Client: What does the starting design look like, and how does it sit on its target, a transposase IS200-like domain-containing protein?

The target sequence is: MDYQHTQNKVYLINYHLIWCPKRRKKVLTGDIKTRLEQIINEVAEQKEIRILALEVMPDHIHIFVSSHPNILIHNLIKAFKRRSSNLLRKEFPELLKLPSLWTHSYFVSTAGNVSSETIQKYIEAQNKQ

The starting binder, a 63-residue minibinder, is: QELIAFLINDDGEINEDYTKVVNKMLKLLSKAKSKKSFEKLFKKAIELMPEFIEEDDEEEEEQ

Folding the sequences together gives this model.
Amino acid sequence: MDYQHTQNKVYLINYHLIWCPKRRKKVLTGDIKTRLEQIINEVAEQKEIRILALEVMPDHIHIFVSSHPNILIHNLIKAFKRRSSNLLRKEFPELLKLPSLWTHSYFVSTAGNVSSETIQKYIEAQNKQ
Amino acid sequence: QELIAFLINDDGEINEDYTKVVNKMLKLLSKAKSKKSFEKLFKKAIELMPEFIEEDDEEEEEQ
Repeated sequence: MDYQHTQNKVYLINYHLIWCPKRRKKVLTGDIKTRLEQIINEVAEQKEIRILALEVMPDHIHIFVSSHPNILIHNLIKAFKRRSSNLLRKEFPELLKLPSLWTHSYFVSTAGNVSSETIQKYIEAQNKQ
Repeated sequence: QELIAFLINDDGEINEDYTKVVNKMLKLLSKAKSKKSFEKLFKKAIELMPEFIEEDDEEEEEQ
């Protein structure tokens, strides 16, 4: 009998992840914003990360994620930044005016102390028109 | 309820040059009790971070 093993432990950690375009330029608007949101969701799906909230403002992106502890947040951020920079600069040539799309750092904060209801309402606010 | 916050460089090291800024951001964000107050406090916290706009980039050289 092979080791069939069902782990039912939940190790999710909730993170706020924030970073900015180079020089905090207000470039994340219109079609660029829409495309960035798609790319972030695609990367999260590939890495099996649940996005609890995603907010793109003209001069920064904020992602609230639920992540398994075996996923290093730094690697997730690198994937978000590299993939989005590659695709967005290819699809939107105006972004080539910047020496790079993103700054070389990011802000991370744990926010697992926010109630489930508060998190759910935050997600719903992201979807309103 | 205590939140932890860091500014992390692309090489994976904690950026300690902005510890006061990070602590102010954390203090503001820890006050959030609703989605609306979080958005307001986050907007103020983001305004505290102008320093990493100019990270070791090779902004164009004249000539």

Consultant: Its strand pairs with the target's strand around Tyr106 and Val108, and binder Asp10 forms a salt bridge with target Lys81. The binder's second helix lays hydrophobic side chains over target His16, Ile18, His60 and His62. All structures and binding effects here are computed, and would need experiments to confirm them. Each design is compared with its parent, the best so far.

Client: Binder Phe38 rests against target His16 and His62. Which way does binding move with Phe38 to Tyr?

Consultant: Downward, the prediction says, so the parent stays. No reliable pose emerges. The added hydroxyl may be awkward to accommodate in this arrangement.

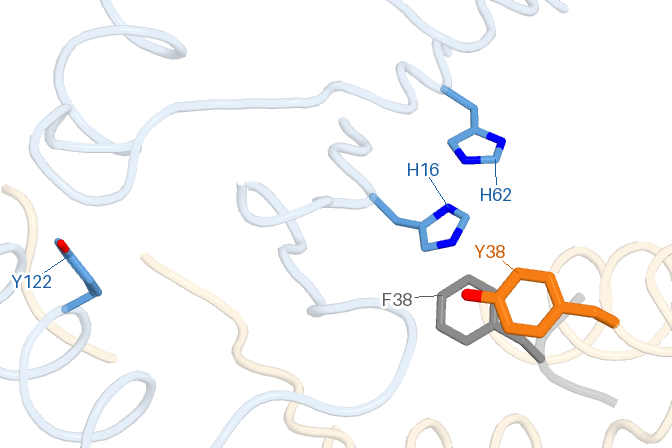
Phe38 to Tyr near target His16, His62 and Tyr122, with the old side chain gray, the new one orange and target residues blue. These views use one predicted model apiece and draw its polar contacts as dashes; only those that persist from model to model count as bonds in the text.

Client: Binder Met49 lies against target Phe107. Does Met49 to Phe give a stronger binder?

Consultant: No, it is predicted to be weaker and is dropped. Its placement is uncertain, but a rigid ring may fit poorly where flexible methionine can adapt.

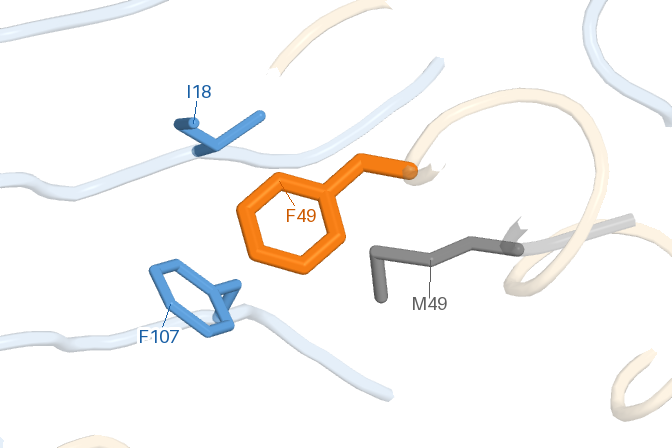
Met49 to Phe beside target Ile18 and Phe107.

Client: Binder Phe42 contacts target Ile18, His60 and His62. How does Phe42 to Met rank?

Consultant: Above the parent in predicted binding, so it becomes the new parent. Met42 keeps target Ile18 and His62 and trades His60 for His16. A pliable hydrophobic chain probably follows this surface better than a ring.

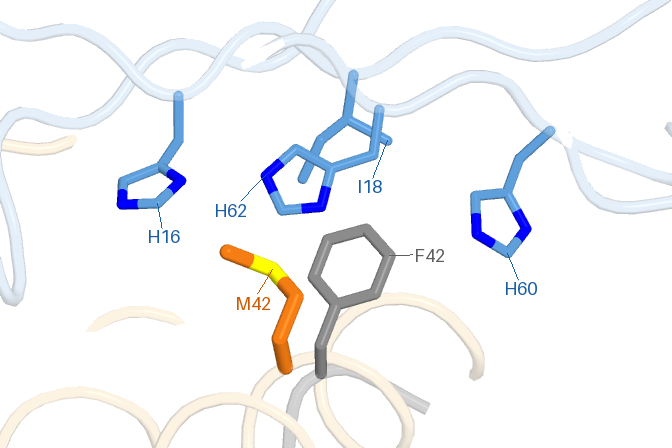
Phe42 to Met among target His16, Ile18, His60 and His62.

Client: What about Glu2 to Ser, Leu29 to Glu, Ile46 to Phe and Asp56 to Glu together? Binder Leu29 contacts target Ala111, and Ile46 covers target Ile18 and His60. Binder Glu2 and Asp56 only graze the target.

Consultant: Predicted binding deteriorates sharply, and the parent stays. There is no dependable pose. Charge at 29 or bulk at 46 could disrupt packing, but the changes cannot be separated.

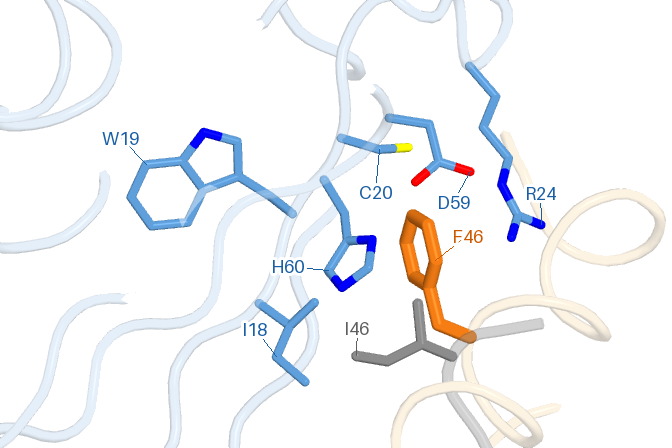
Ile46 to Phe, with target Ile18, Arg24 and His60 among its neighbors.

Client: Binder Val22 just brushes target Phe107. Is the design with Val22 to Leu stronger?

Consultant: No, it is expected to be weaker and is set aside. With no clear pose, I can only suggest that leucine crowds the binder's own packing.

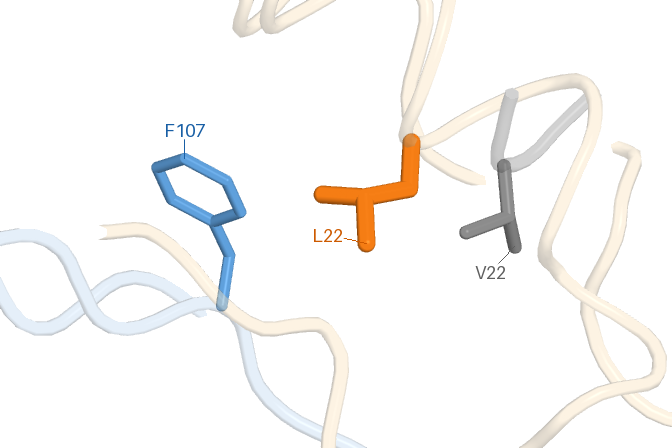
Val22 to Leu near target Phe107.

Client: Binder Glu62 makes glancing contact with target Arg89. Where does Glu62 to Leu rank?

Consultant: Below the parent in the predictions, so it is not kept. Leu62 finds no lasting partner, the pose shifts, and binder Asp57 loses its salt bridge with target Lys22. An acidic tail may suit this basic region, although a bridge forms elsewhere.

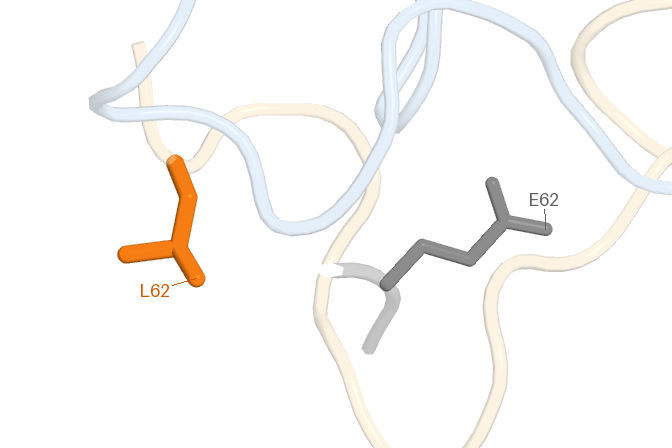
Glu62 to Leu, with the old binder laid onto the new pose and no target residue close enough to draw.

Client: Take Asp10 to Ser, Val22 to Glu, Leu29 to Asp and Ile46 to Leu. Binder Asp10 engages target His74, Lys81 and His104, while the others touch the target's Phe107, Ala111 and Ile18 region respectively. Which way does binding go?

Consultant: Steeply downward in the model, leaving the parent in place. No pose is trustworthy. Removing a salt bridge and putting acids at hydrophobic positions are both plausible causes.

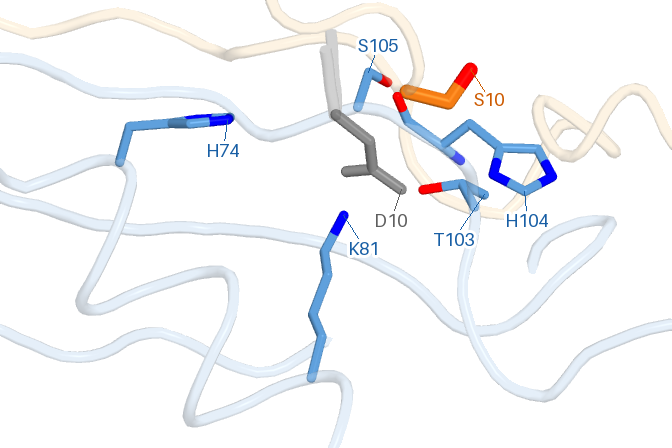
Asp10 to Ser, laid onto the earlier design's pose, near target His74, Lys81 and His104.

Client: Does Ile46 to Asn alone strengthen binding? That isoleucine sits on target Ile18 and His60, with a backbone hydrogen bond to target Arg24.

Consultant: No, the design is predicted to be much weaker and is discarded. It has no convincing pose. A polar amide is probably a poor cover for the target's greasy Ile18.

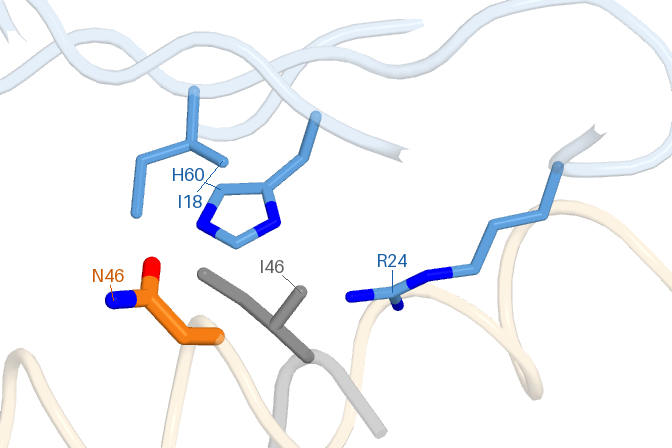
Ile46 to Asn near target Ile18, Arg24 and His60.

Client: How do Leu3 to Met, Ile4 to Val and Pro50 to Ala rank together? Binder Leu3 touches target Ala111, Ile4 hydrogen-bonds through its backbone to target Ser109 and Thr110, and Pro50 meets target Arg24.

Consultant: Far above the parent in predicted binding, and this design takes over. Those contacts persist, and Met3 also reaches target His16. The pose shifts, and binder Glu47 gains a salt bridge with target Arg24. Removing proline may relax the helix, though no change earns individual credit.

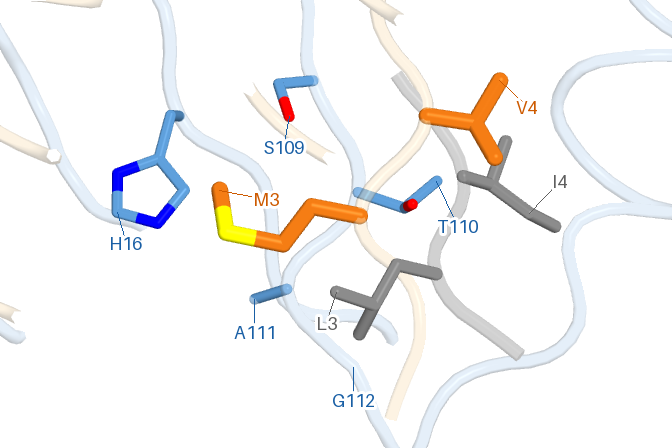
Ile4 to Val and Leu3 to Met near target His16, Ser109, Thr110 and Ala111, with the old binder laid onto the new pose.

Client: Consider Ala5 to Gly, Ile8 to Val, Phe38 to Tyr and Glu60 to Leu. Binder Ala5 contacts target Phe107 and Ser109, and Ile8 contacts target Tyr106 and Val108. Binder Phe38 now has no stable partner, and Glu60 skims target His104. What happens to binding?

Consultant: It is predicted to improve, so all are carried forward. Val8 keeps its backbone pairing with target Tyr106, Gly5 and Leu60 touch only lightly, and Tyr38 meets target Val114. Tyrosine hurt earlier, so either its new surroundings suit it or the other changes outweigh it.

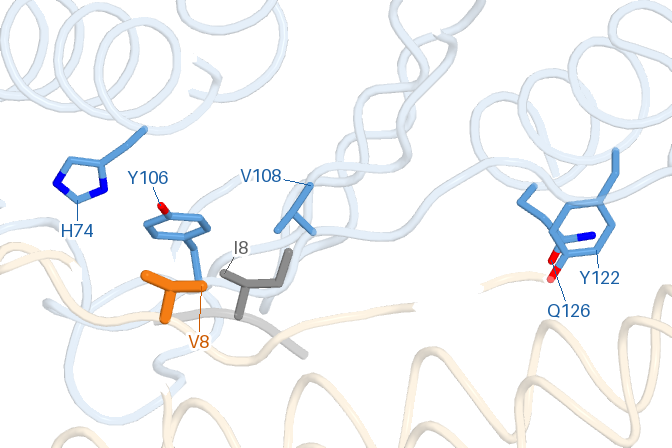
Ile8 to Val near target Tyr106 and Val108.

Client: Do Lys43 to Ile, Ile46 to Asp and Glu61 to Phe make a stronger binder? Binder Lys43 has a backbone hydrogen bond with target Tyr122, Ile46 covers target Ile18, His60 and His62, and Glu61 bridges to target Lys22 and Arg23.

Consultant: No, a far weaker one by prediction, and the parent stays. Ile43 loses contact and Phe61 cannot form salt bridges. Asp46 hydrogen-bonds to target His60 and Gln126 but leaves Ile18. The new bonds probably cannot repay the lost packing and charge pairing.

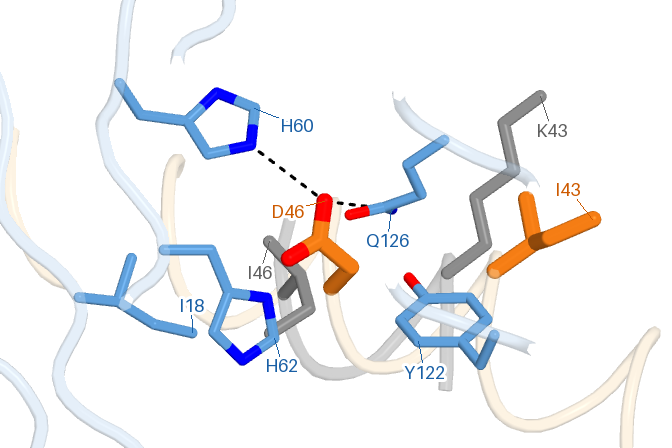
Ile46 to Asp and Lys43 to Ile near target Ile18, His60, Tyr122 and Gln126.

Client: Where do Val8 to Ala, Glu47 to Lys and Met49 to Phe rank? Binder Val8 pairs with target Tyr106, Glu47 bridges to target Arg24, and Met49 touches target Ile18 and Phe107.

Consultant: Far below the parent in the model, so none is kept. Ala8 stays paired and Phe49 spreads onto target Trp19, Cys20 and Tyr106, but Lys47 loses the bridge. Putting a positive charge near arginine is a likely cost, and the ring may add another.

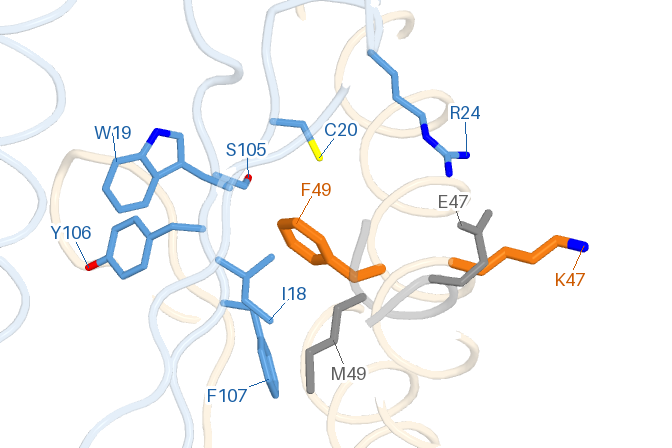
Met49 to Phe and Glu47 to Lys near target Ile18, Trp19, Arg24 and Phe107.

Client: Which way does binding move with Val4 to Leu, Asn9 to Ser and Glu61 to Asp? Binder Val4 bonds through its backbone to target Thr110, Asn9 lightly touches the region around target His104, and Glu61 bridges to target Lys22 and Arg23.

Consultant: Upward in the predictions, making this the new parent. Leu4 and Ser9 keep the same contacts. Asp61 retains target Lys22, gives up Arg23 and hydrogen-bonds to His104. The shorter acid may fit better, though its effect is not isolated.

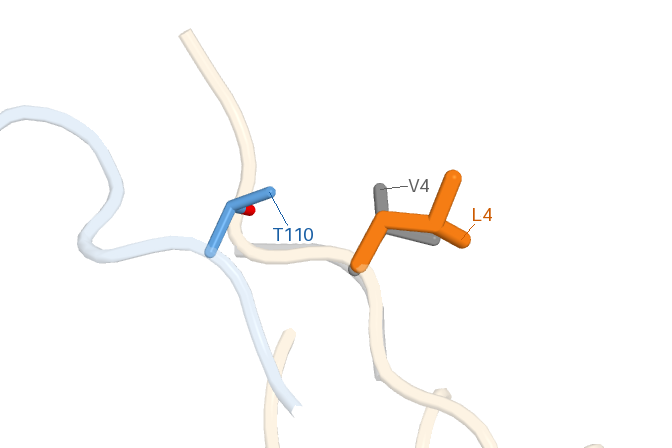
Val4 to Leu beside target Thr110.

Client: Binder Asn23 has no lasting contact with the target. Is Asn23 to Asp stronger?

Consultant: No, it is modelled as weaker, and the parent stays. Asp23 has no partner either. Some packing elsewhere is lost, including binder Met49 on target Ile18, but the contacts offer no direct explanation.

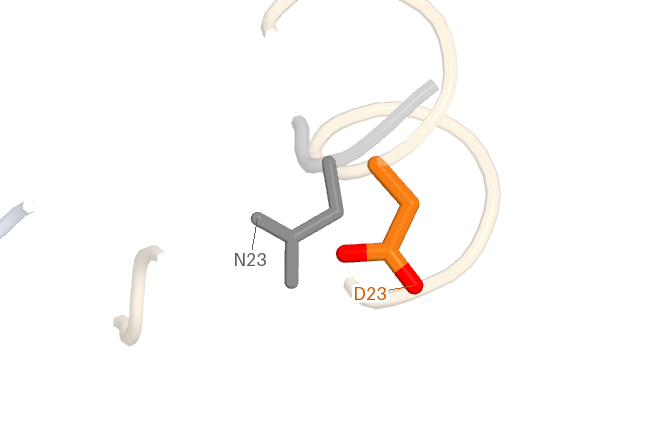
Asn23 to Asp, with no target residue near enough to draw.

Client: How do Asp11 to Lys, Ser30 to Asn and Met49 to Phe rank? Binder Asp11 grazes target His74, Ser30 has no regular partner, and Met49 sits on target Ile18 and Phe107.

Consultant: Far below the parent in predicted binding, so they are dropped. Lys11 loses contact and Asn30 brushes target Asn113. Phe49 again touches more, but binder Ile46 loses target His62 and binder Ile53 loses target Ile18. The ring may displace its neighbors.

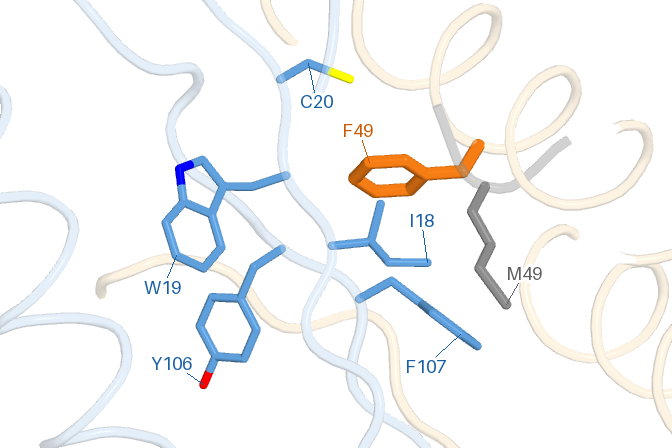
Met49 to Phe among target Ile18, Trp19, Cys20, Tyr106 and Phe107.

Client: And the direction for Leu29 to Ile, Ser30 to Asn and Met49 to Phe? Of these, only Met49 steadily contacts the target, at its Ile18 and Phe107.

Consultant: Predicted binding falls sharply, and the parent stays. Ile29 reaches target Phe107 and Asn30 gains a backbone hydrogen bond with target Asn113. Yet binder Ile46 and Ile53 lose the same contacts as before, which again suggests crowding by Phe49.

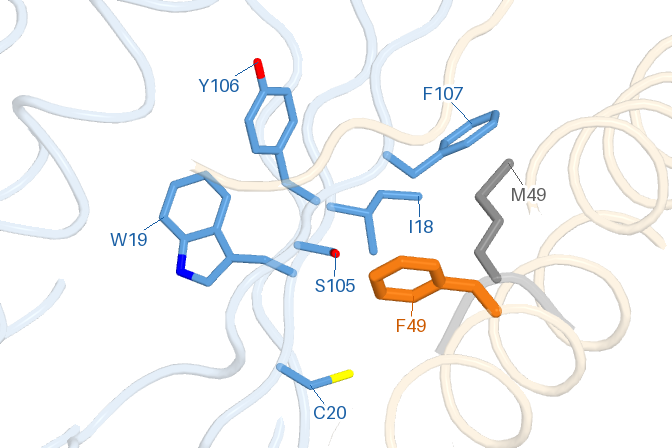
Met49 to Phe near target Ile18, Cys20, Ser105 and Phe107.

Client: Do Glu2 to Asn, Tyr18 to Leu and Met49 to Phe strengthen binding? Binder Glu2 skims target Thr110 and Gly112, Tyr18 has no steady partner, and Met49 contacts target Ile18 and Phe107.

Consultant: No, the design is predicted to be much weaker and is not kept. Its pose is unresolved. Phe49 is suspect because it also hurt alone, but the other changes may contribute.

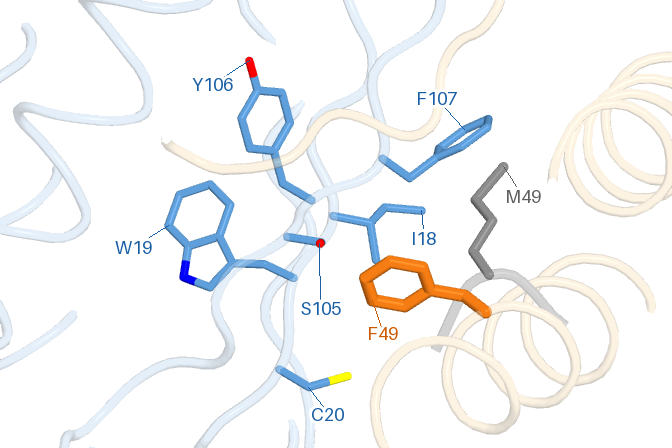
Met49 to Phe with target Ile18, Trp19, Tyr106 and Phe107 nearby.

Client: Which design comes out best overall?

Consultant: The one that introduced Val4 to Leu, Asn9 to Ser and Glu61 to Asp. It is predicted to bind far better than the start, with a confidently modelled interface.

Its sequence is: QEMLGFLVSDDGEINEDYTKVVNKMLKLLSKAKSKKSYEKLMKKAIELMAEFIEEDDEELDEQ

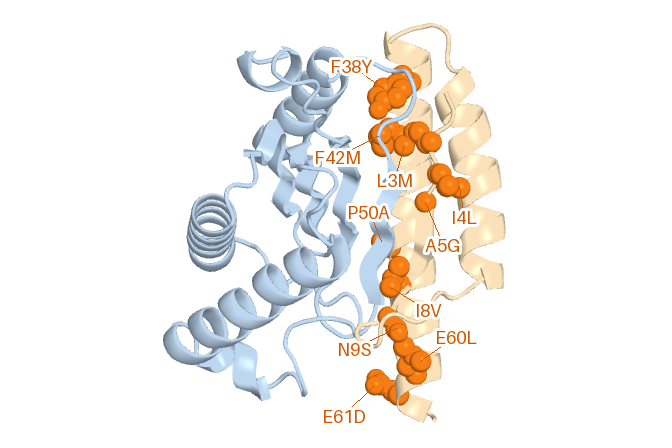
The final complex, with the target pale blue, the binder pale orange and side chains that differ from the start as orange spheres.

Client: So what does this target want from a binder?

Consultant: The predictions favor backbone pairing from binder positions 4, 6 and 8 to target Thr110, Val108 and Tyr106, where several hydrophobic side chains serve at 4 and 8. On the helix they favor nonaromatic hydrophobic residues: Met42, which ends up against target Tyr122, and Ile46, Met49 and Ile53 around target Ile18.

Acids face the target's basic residues in the best design: binder Asp10 to Lys81, Glu47 to Arg24, and Asp57 and Asp61 to Lys22. Their individual value is less certain, since none was changed alone.

The predictions argue against phenylalanine at 49, polar residues at 46 and stripping acids from the tail. They favor a side chain that fits alongside its neighbors over one that simply touches more of the target.